Antibody Fv design against a Leuconostoc immunity protein

Target sequence: MRSAIKWYTGGQERGKAALELLTQLRQQVDGAEYVALQEILASYFKEIKTETGSIPLILSRMNLDISRVMINNHIVLPSDAQKTLKKLTELSQIRYGY

Starting Fv: VH: QVQLQESGPGLVKPSETLSLTCTVSGGSIDGYYKIWGWIRQPPGKGLEWIGSILVVLGALYNPSLKSRVTISVDTSKNQFSLKMNSMTAADTAVYYCARLDLYADEETNRTTGIYIDYWGQGTLVTVSS VL: QSALTQPPSVSGAPGQRVAISCTGSSANIGASGVVHWYQQLPRTAPKLLIYGNNNRPSGVPDRFSGSQSGTSASLVITGLQPEDEADYFCQSWDLSTASAVFGTGTKVTVL

The two are predicted to dock like this:
């Protein structure tokens, strides 16, 4: 199911939304089969929280890393986690300057 | 030894929808192991990525084409498809289906993008009255 | 978004060295640090030649090598052979547009 793209005033608001979704996703994937995913989610949480670079670019790279980790580890998400992941990946598609 | 075969019409009228299918043999399209996508090349011109489907995250599309492109997977037939609406003469090109992969930098273990590890043979689509 | 810039053509005699440049931006080559290369022989589909800057798939001779620095990359062919006459395309990932971007292509001519 596709969500509408939300408008944000800048990278700081995108960063806050991403941290909330990352926290939610990490809670939703609790089990041994998710260890590699947990590690990459924690790494990006730290990177976004410390604002070490451009938030939109960090989010774009994160989507690829999550994909690679899930592919390499044959990860299948619970339904609620899949919805949370979808919202998280959609943040990188927002390019409004308003 | 995966093989990819494009199929679909070679001629499309302006304003109509292009529908192409890629049949995968020698391996399974299923699930989380590979990325499948489409690239096109106008005659005598360069390459343009149309989009790719990452089963875990859905499709990624070239922003300039996103409004009129849909890529889908039919795992029961081991196929994936391209649908492109509102075709014009500018869309005349050879269309390639492809298997893609993610590349990770060895030192940082961070994914740095996608690349095409296997190309189909291509099929010419002409948009003409 | 924008295509990566390559020279339209380069040429060399058999046995010589040719180099093909690929220039991008801070959003693509500069951000990813990675460039891939494809060879397209006349009237054929492209094939993967180099991935991850300098890795050769099985079957690609070691006279093909690549490098990347900053926002640019280079493909080098040493010991140029007549069968190397082809079009060569670089490709990177643009983080700002979340898309694959190709170079403009370089025709290599063997004299």
């Amino acid at each position: 199911m596709r969500s509408a793209i939300k408008w944000y005033t800048g990278g700081q608001e995108r960063g806050k939304a991403a941290l909330e979704l990352l926290t939610q996703l990490r809670q939703q994937v609790d089990g041994a089969e998710y260890v590699a995913l947990q590690e990459i989610l924690a790494s990006y949480f730290k990177e976004i929280k410390t604002e070490t670079g451009s938030i939109p670019l960090i989010l774009s790279r994160m989507n690829l890393d999550i994909s690679r980790v899930m592919i390499n580890n044959h990860i299948v998400l619970p339904s609620d986690a899949q919805k949370t992941l979808k919202k998280l990946t959609e943040l990188s598609q927002i390019r409004y300057g308003y | 030894q995966v093989q990819l075969q494009e199929s679909g019409p070679g001629l499309v009228k302006p304003s109509e929808t292009l529908s192409l299918t890629c049949t995968v043999s020698g391996g399974s399209i299923d699930g989380y192991y590979k990325i499948w996508g489409w690239i096109r090349q106008p005659p005598g011109k360069g390459l343009e990525w149309i989009g790719s489907i990452l089963v875990v995250l859905g499709a990624l599309y070239n922003p300039s084409l996103k409004s009129r492109v849909t890529i889908s997977v039919d795992t029961s037939k081991n196929q994936f498809s391209l649908k492109m609406n509102s075709m014009t003469a500018a869309d005349t090109a050879v269309y390639y289906c492809a298997r893609l992969d993610l590349y990770a930098d060895e030192e940082t273990n961070r994914t740095t993008g996608i690349y095409i590890d296997y190309w189909g043979q291509g099929t010419l689509v002409t948009v003409s009255s | 978004q924008s295509a990566l810039t390559q020279p339209p053509s380069v040429s060399g005699a058999p046995g010589q060295r040719v180099a093909i440049s690929c220039t991008g931006s801070s959003a693509n080559i500069g951000a990813s640090g990675v460039v891939h290369w494809y060879q397209q022989l006349p009237r054929t589909a492209p094939k993967l030649l180099i991935y991850g800057n300098n890795n050769r798939p099985s079957g690609v001779p070691d006279r093909f090598s690549g490098s990347q620095s900053g926002t640019s990359a280079s493909l080098v062919i040493t010991g140029l052979q007549p069968e190397d006459e082809a079009d060569y395309f670089c490709q990177s990932w643009d983080l700002s547009t979340a898309s694959a971007v190709f170079g403009t292509g370089t025709k290599v001519t063997v004299l």

The site on this Leuconostoc immunity protein is mostly helical. It centers on the stretch from Ser60 to Ile71, continues into the loop at His74 to Val76, and is flanked by helical residues such as Tyr44, Glu47, Leu85 and Gln93. Binder residues are marked VH or VL, and residues without a chain label belong to the target. Numbering is sequential along each chain and follows no antibody scheme.

Every structure and every statement about binding here comes from computation, not experiment. Each trial changes the template, meaning the best design so far, and is compared with it.

Trial 1 puts glutamine in place of VH Thr111 in CDR-H3. The threonine lies against Leu64 and Asp65, hydrogen-bonds to Asp65 and Arg68, and makes a backbone hydrogen bond to Asp65. The substitution is predicted to destabilize the complex severely, and the template stays. The variant cannot be placed reliably on the target, so its contacts are unknown. A likely explanation is that threonine holds its hydroxyl close to the backbone, where the longer, more flexible glutamine cannot reproduce the same bonds.

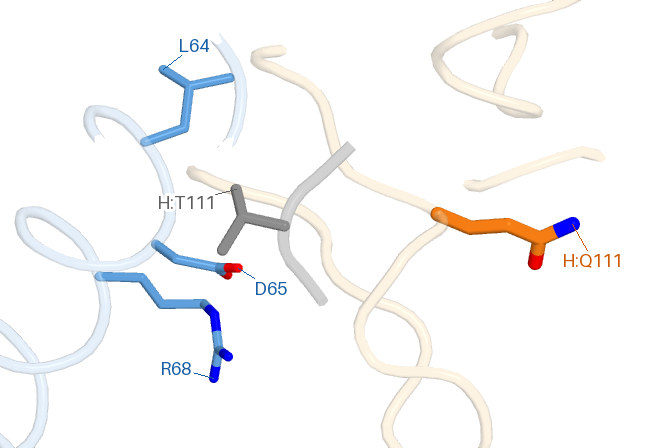
Glutamine in place of VH Thr111, overlaid on the template's pose near Leu64, Asp65 and Arg68, with the old side chain gray, the new one orange and target residues blue. Throughout, dashed lines are the polar contacts of just the one model drawn; the description keeps to bonds found in a majority of the models.

Trial 2 tests isoleucine in place of VH Leu54, a CDR-H2 residue that only grazes Ser67. Predicted binding is about the same, and leucine stays. Isoleucine brushes Leu64 as well as Ser67, but such light contact from a side chain of equal size probably adds little.

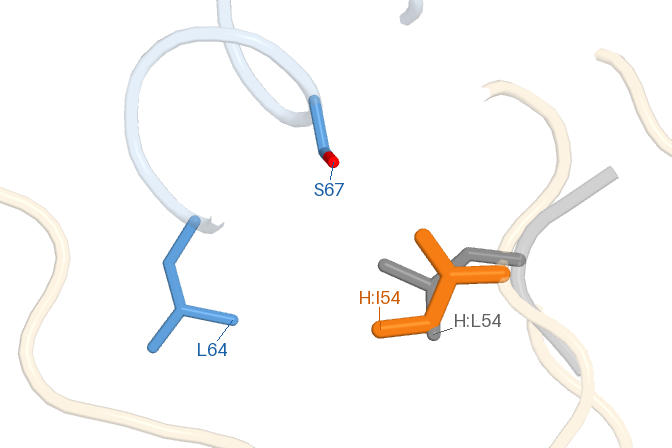
Isoleucine in place of VH Leu54, with target Leu64 and Ser67.

In trial 3, histidine goes in place of VH Tyr61, which has no lasting contact with the target from its position in CDR-H2. The variant is neither a better nor a poorer predicted binder and is set aside. Histidine does not engage the target either. The hydrogen bond from framework residue VH Lys66 to Gln93 disappears, apparently at little cost.

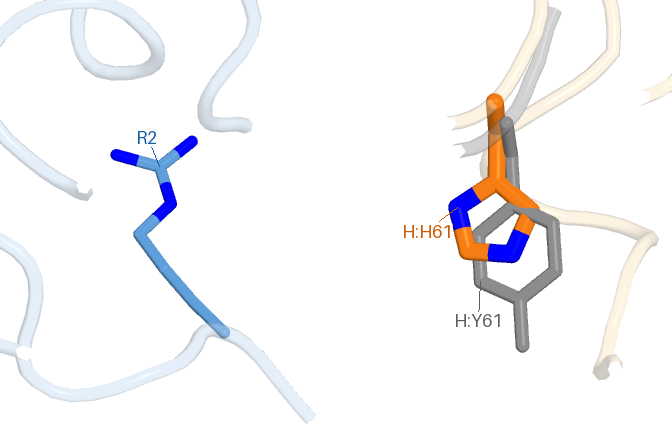
Histidine in place of VH Tyr61, with target Arg2.

Trial 4 places threonine in place of VH Tyr33, whose ring rests on His74 from CDR-H1. The predicted stability of the complex hardly moves, so the template is unchanged. Threonine only skims Ile71 and His74, which suggests that the ring contact is dispensable in this template.

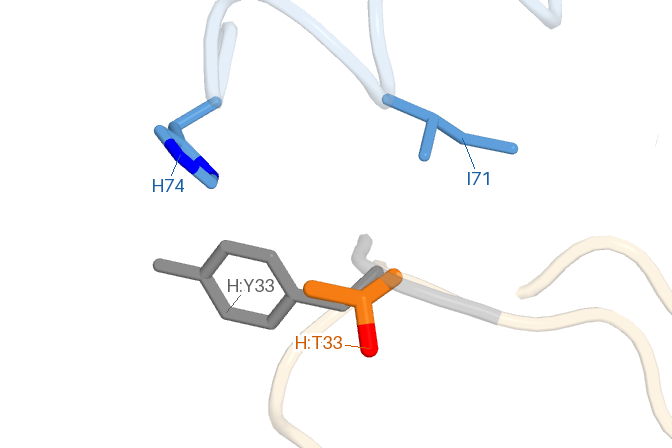
Threonine in place of VH Tyr33, with target Ile71 and His74.

Trial 5 introduces glutamate in place of VL Thr97, a CDR-L3 residue with no consistent target contact. The result is a comparable predicted binder, and it is not adopted. Glutamate also finds no regular partner, so its charge probably faces solvent.

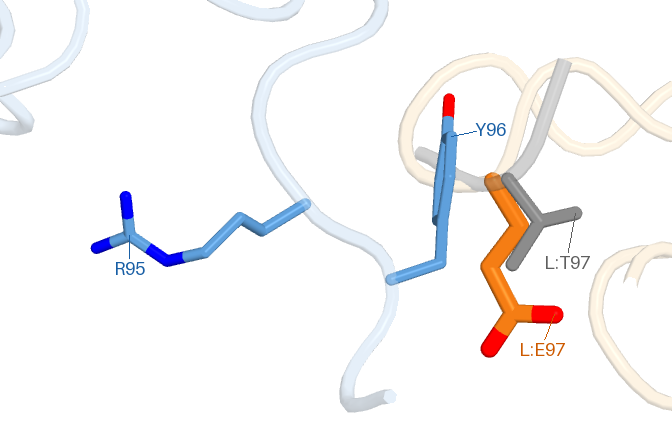
Glutamate in place of VL Thr97, with target Arg95 and Tyr96.

Trial 6 combines glutamate in place of VH Tyr33 with aspartate in place of VH Asn109. The tyrosine rests on His74, and the asparagine, in CDR-H3, makes a backbone hydrogen bond to Arg68. Together they leave predicted binding essentially level, and neither is kept. Glutamate still touches His74, while aspartate retains the backbone bond and adds a salt bridge to Arg68. VH Lys66 loses its bond to Gln93. The new charge pair may barely repay the cost of shedding water, or the changes may offset one another.

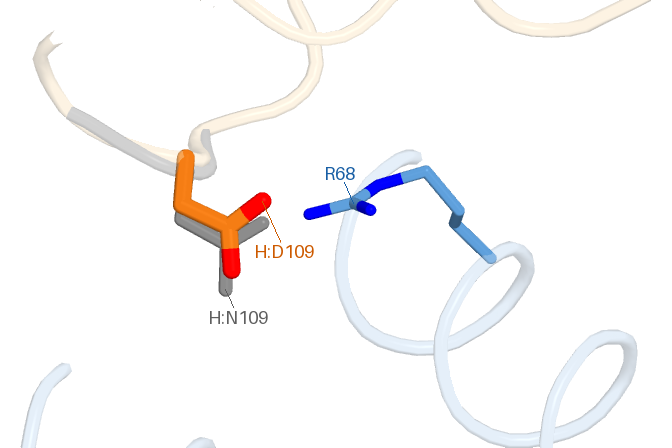
Aspartate in place of VH Asn109, with target Arg68.

Trial 7 uses isoleucine in place of VH Leu57, which reaches from CDR-H2 to Asn63, Ser67, Leu85 and Thr89. No appreciable change in stability is predicted, and leucine remains. Isoleucine keeps only the contact with Thr89. The contacts do not explain why that loss is tolerated.

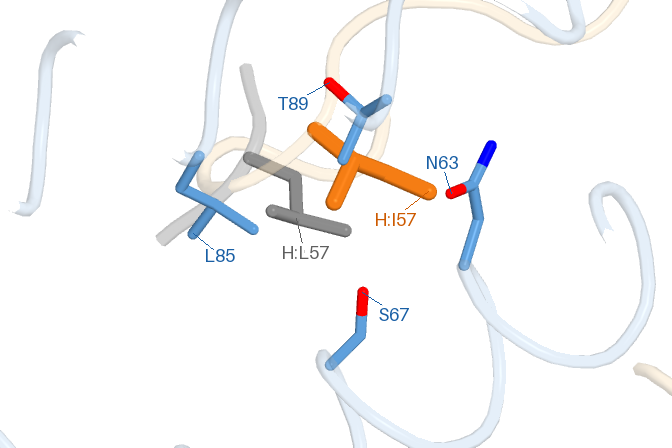
Isoleucine in place of VH Leu57, with target Asn63, Ser67, Leu85 and Thr89.

Trial 8 returns to CDR-L3 with leucine in place of VL Thr97, which sits clear of the target. Predicted binding again matches the template, which stays. Leucine makes no lasting contact. Since polar, acidic and hydrophobic residues all fare alike, this position seems to lie outside the working interface.

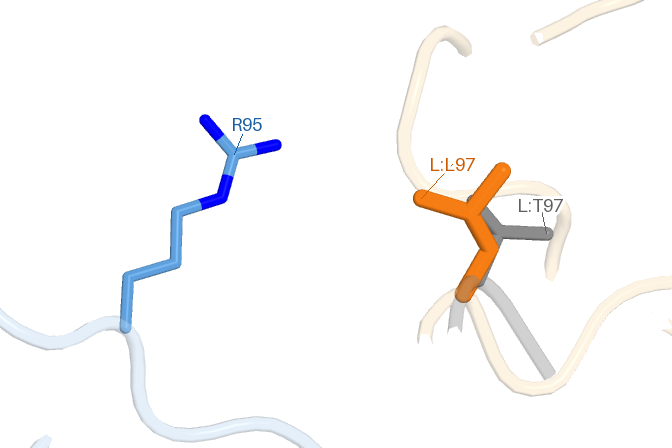
Leucine in place of VL Thr97, with target Arg95.

Trial 9 makes two CDR-H3 substitutions, phenylalanine in place of VH Ala104 and tyrosine in place of VH Arg110. The alanine touches Arg68. The arginine lies against Tyr44, hydrogen-bonds to Ser43 and Tyr44, and forms a salt bridge with Glu47, while sitting near the like charge of Arg61. The pair is predicted to stabilize the complex and becomes the template.

Phenylalanine now lies against Arg68, and tyrosine both contacts and hydrogen-bonds to Arg61. The links to Ser43, Tyr44 and Glu47 are gone, as is the backbone bond from VH Asn109 to Arg68. Aromatic rings are good partners for arginine side chains, and removing a positive charge beside Arg61 may relieve repulsion. Neither substitution is tested alone, so the gain belongs to the pair.

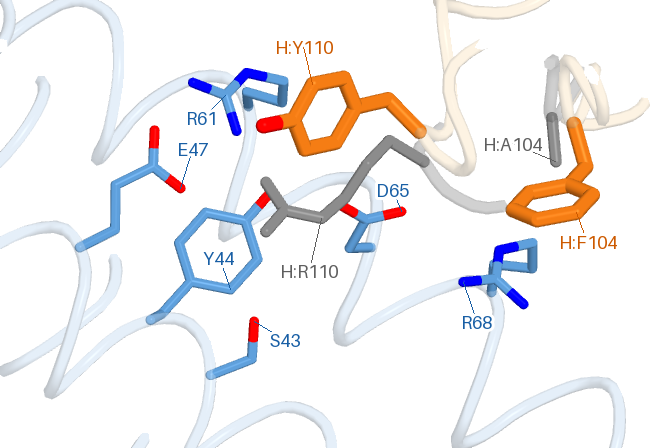
Tyrosine in place of VH Arg110 and phenylalanine in place of VH Ala104, with target Ser43, Tyr44, Glu47, Arg61, Asp65 and Arg68.

Trial 10 tries serine in place of VL Ala98, which makes glancing contact with Ser60. The complex is predicted to be about as stable as before, and alanine is retained. Serine hydrogen-bonds to Ser60, while VH Val56 gains contact with Ile71 and VH Leu102 with Leu64. The new bond may simply replace one to water, leaving little net benefit.

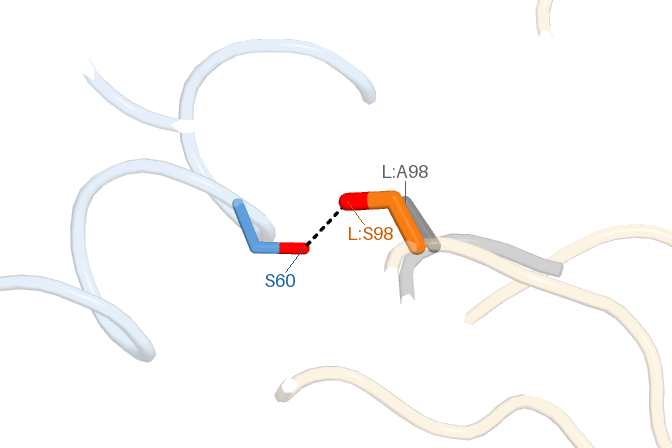
Serine in place of VL Ala98, with target Ser60.

Trial 11 puts phenylalanine in place of VL Trp93, the CDR-L3 ring that sits against Leu64. This variant is a better predicted binder and is carried forward. Phenylalanine keeps the Leu64 contact and VH Leu102 now joins it there, although VH Tyr33 loses a hydrogen bond to His74. The smaller ring may let the two chains close more comfortably around this hydrophobic target residue.

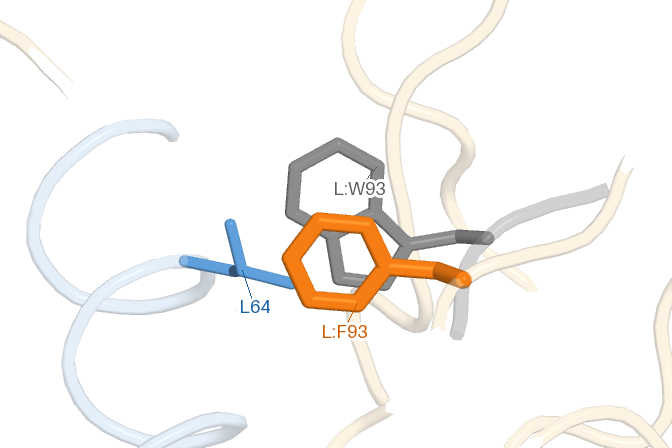
Phenylalanine in place of VL Trp93, with target Leu64.

Trial 12 tests methionine in place of VH Leu57, which in the current template touches Ser67 and Leu85. The substitution is predicted to stabilize the complex, and it enters the template. Methionine holds both contacts and also reaches Ile66, while neighboring VH Val56 gains a backbone hydrogen bond to Gln82. A long, unbranched side chain can plausibly slip farther between the target helices than leucine or isoleucine can.

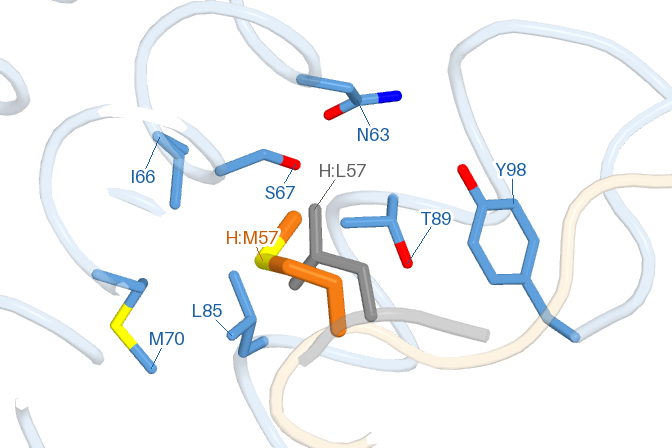
Methionine in place of VH Leu57, with target residues including Ile66, Ser67 and Leu85.

In trial 13, glycine goes in place of VH Leu102, which lies across Ser67 and Arg68 from CDR-H3. The variant is a much poorer predicted binder and is dropped. Glycine has no lasting target contact. VH Tyr33 also comes away from His74, and VH Leu54 from Ser67 and Ile71, although VH Met57 picks up Asn63 and Thr89. Removing the side chain probably leaves a gap and loosens the loop, disturbing the fit of its neighbors.

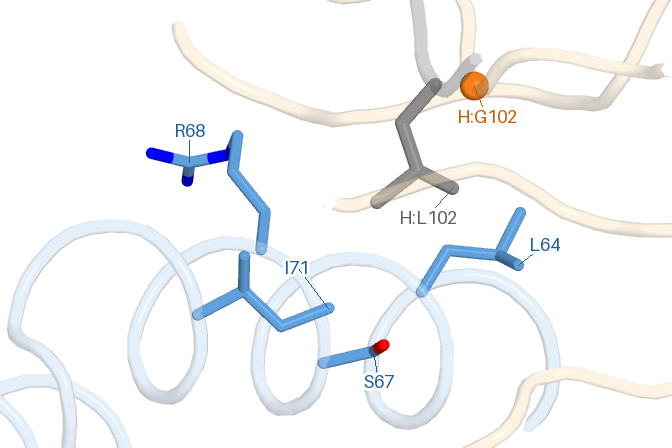
Glycine in place of VH Leu102, with target Leu64, Ser67, Arg68 and Ile71.

Trial 14 introduces valine in place of VL Leu95. This CDR-L3 leucine contacts target Leu57, Ser60 and Arg61, and its backbone hydrogen-bonds to Ser60. The change is predicted to destabilize the complex, so leucine stays. Valine preserves the backbone bond and the contact with target Leu57, but no longer lies against Ser60 or Arg61. It appears too short to cover this patch.

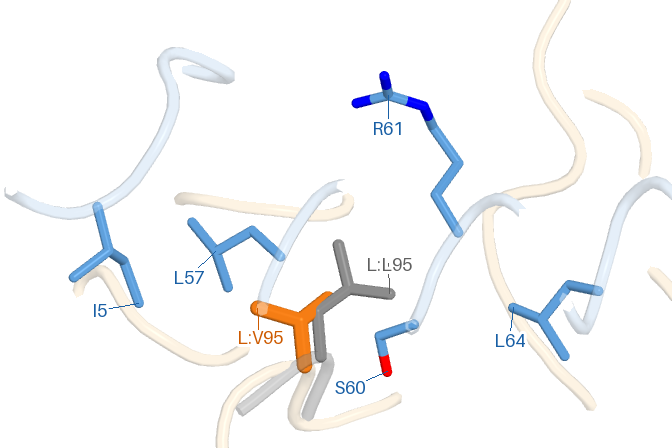
Valine in place of VL Leu95, with target residues including Leu57, Ser60 and Arg61.

Trial 15 pairs phenylalanine in place of VH Leu54 with tyrosine in place of VL Leu95. The VH leucine now touches Ser67 and Ile71, while the VL leucine covers target Leu57, Ser60 and Arg61 and bonds to Ser60 through its backbone. A far poorer predicted binder results, and both leucines remain. Phenylalanine keeps Ser67 but loses Ile71, tyrosine retains all the old contacts, and VH Tyr32 gains contact with Val76. These modest shifts do not account for so large a drop. One or both rings may be too bulky, but the trial cannot say which.

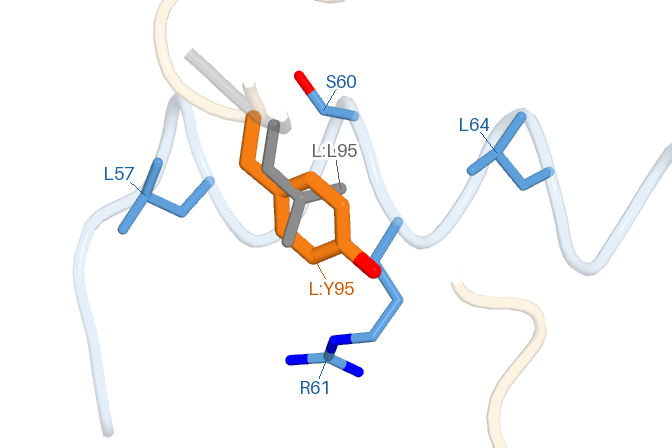
Tyrosine in place of VL Leu95, with target Leu57, Ser60, Arg61 and Leu64.

Trial 16 places alanine in place of VH Asp117, a CDR-H3 residue that makes no regular contact with the target. The variant is a better predicted binder and becomes the template. Alanine does not engage the target either, so contacts offer no explanation. An indirect effect on loop shape or overall charge is possible.

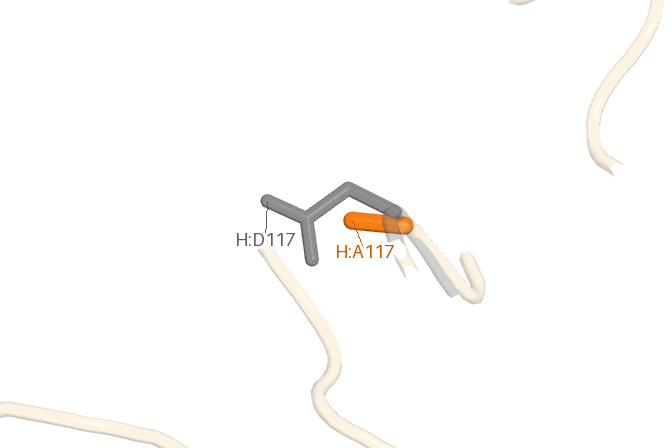
Alanine in place of VH Asp117, with no target residue near enough to be drawn.

The best design overall is the one from trial 16. It carries VH Met57, Phe104, Tyr110 and Ala117 together with VL Phe93. It is a far better predicted binder than the starting Fv, and its interface is modelled with confidence.

Final Fv: VH: QVQLQESGPGLVKPSETLSLTCTVSGGSIDGYYKIWGWIRQPPGKGLEWIGSILVVMGALYNPSLKSRVTISVDTSKNQFSLKMNSMTAADTAVYYCARLDLYFDEETNYTTGIYIAYWGQGTLVTVSS VL: QSALTQPPSVSGAPGQRVAISCTGSSANIGASGVVHWYQQLPRTAPKLLIYGNNNRPSGVPDRFSGSQSGTSASLVITGLQPEDEADYFCQSFDLSTASAVFGTGTKVTVL

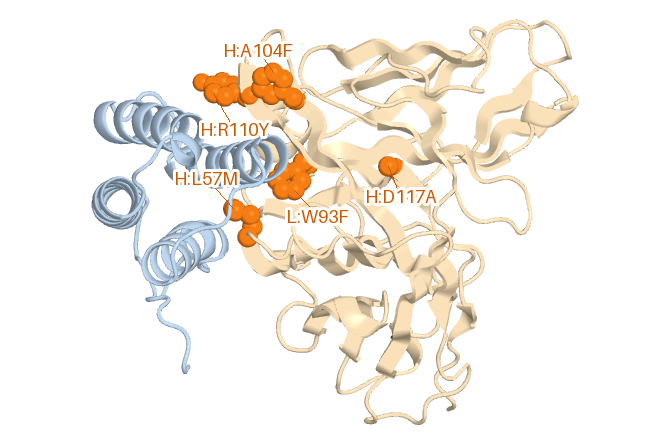
The final complex, with the target pale blue, the binder pale orange and side chains that differ from the start shown as orange spheres.

The predictions favor a binder that covers the target helix from Ser60 to Ile71 with closely fitted, mostly uncharged side chains. At the center, they favor threonine at VH 111 for its hydrogen bonds to Asp65 and Arg68, and leucine at VH 102 across Ser67 and Arg68. Leucine suits VL 95 against target Leu57, Ser60 and Arg61, and phenylalanine is preferred to tryptophan at VL 93 beside Leu64. Flexible methionine at VH 57 reaches Ile66 and Leu85, while the aromatic pair VH Phe104 and Tyr110 faces Arg68 and Arg61. Alanine is favored over aspartate at VH 117 for reasons that remain unclear.

The predictions argue against glutamine at VH 111, glycine at VH 102, valine at VL 95, and the combination of phenylalanine at VH 54 with tyrosine at VL 95. The substitutions tried at VH 33, VH 61 and VL 97 make little predicted difference, and the variants that add a salt bridge from VH 109 or a hydrogen bond from VL 98 bring no computed gain.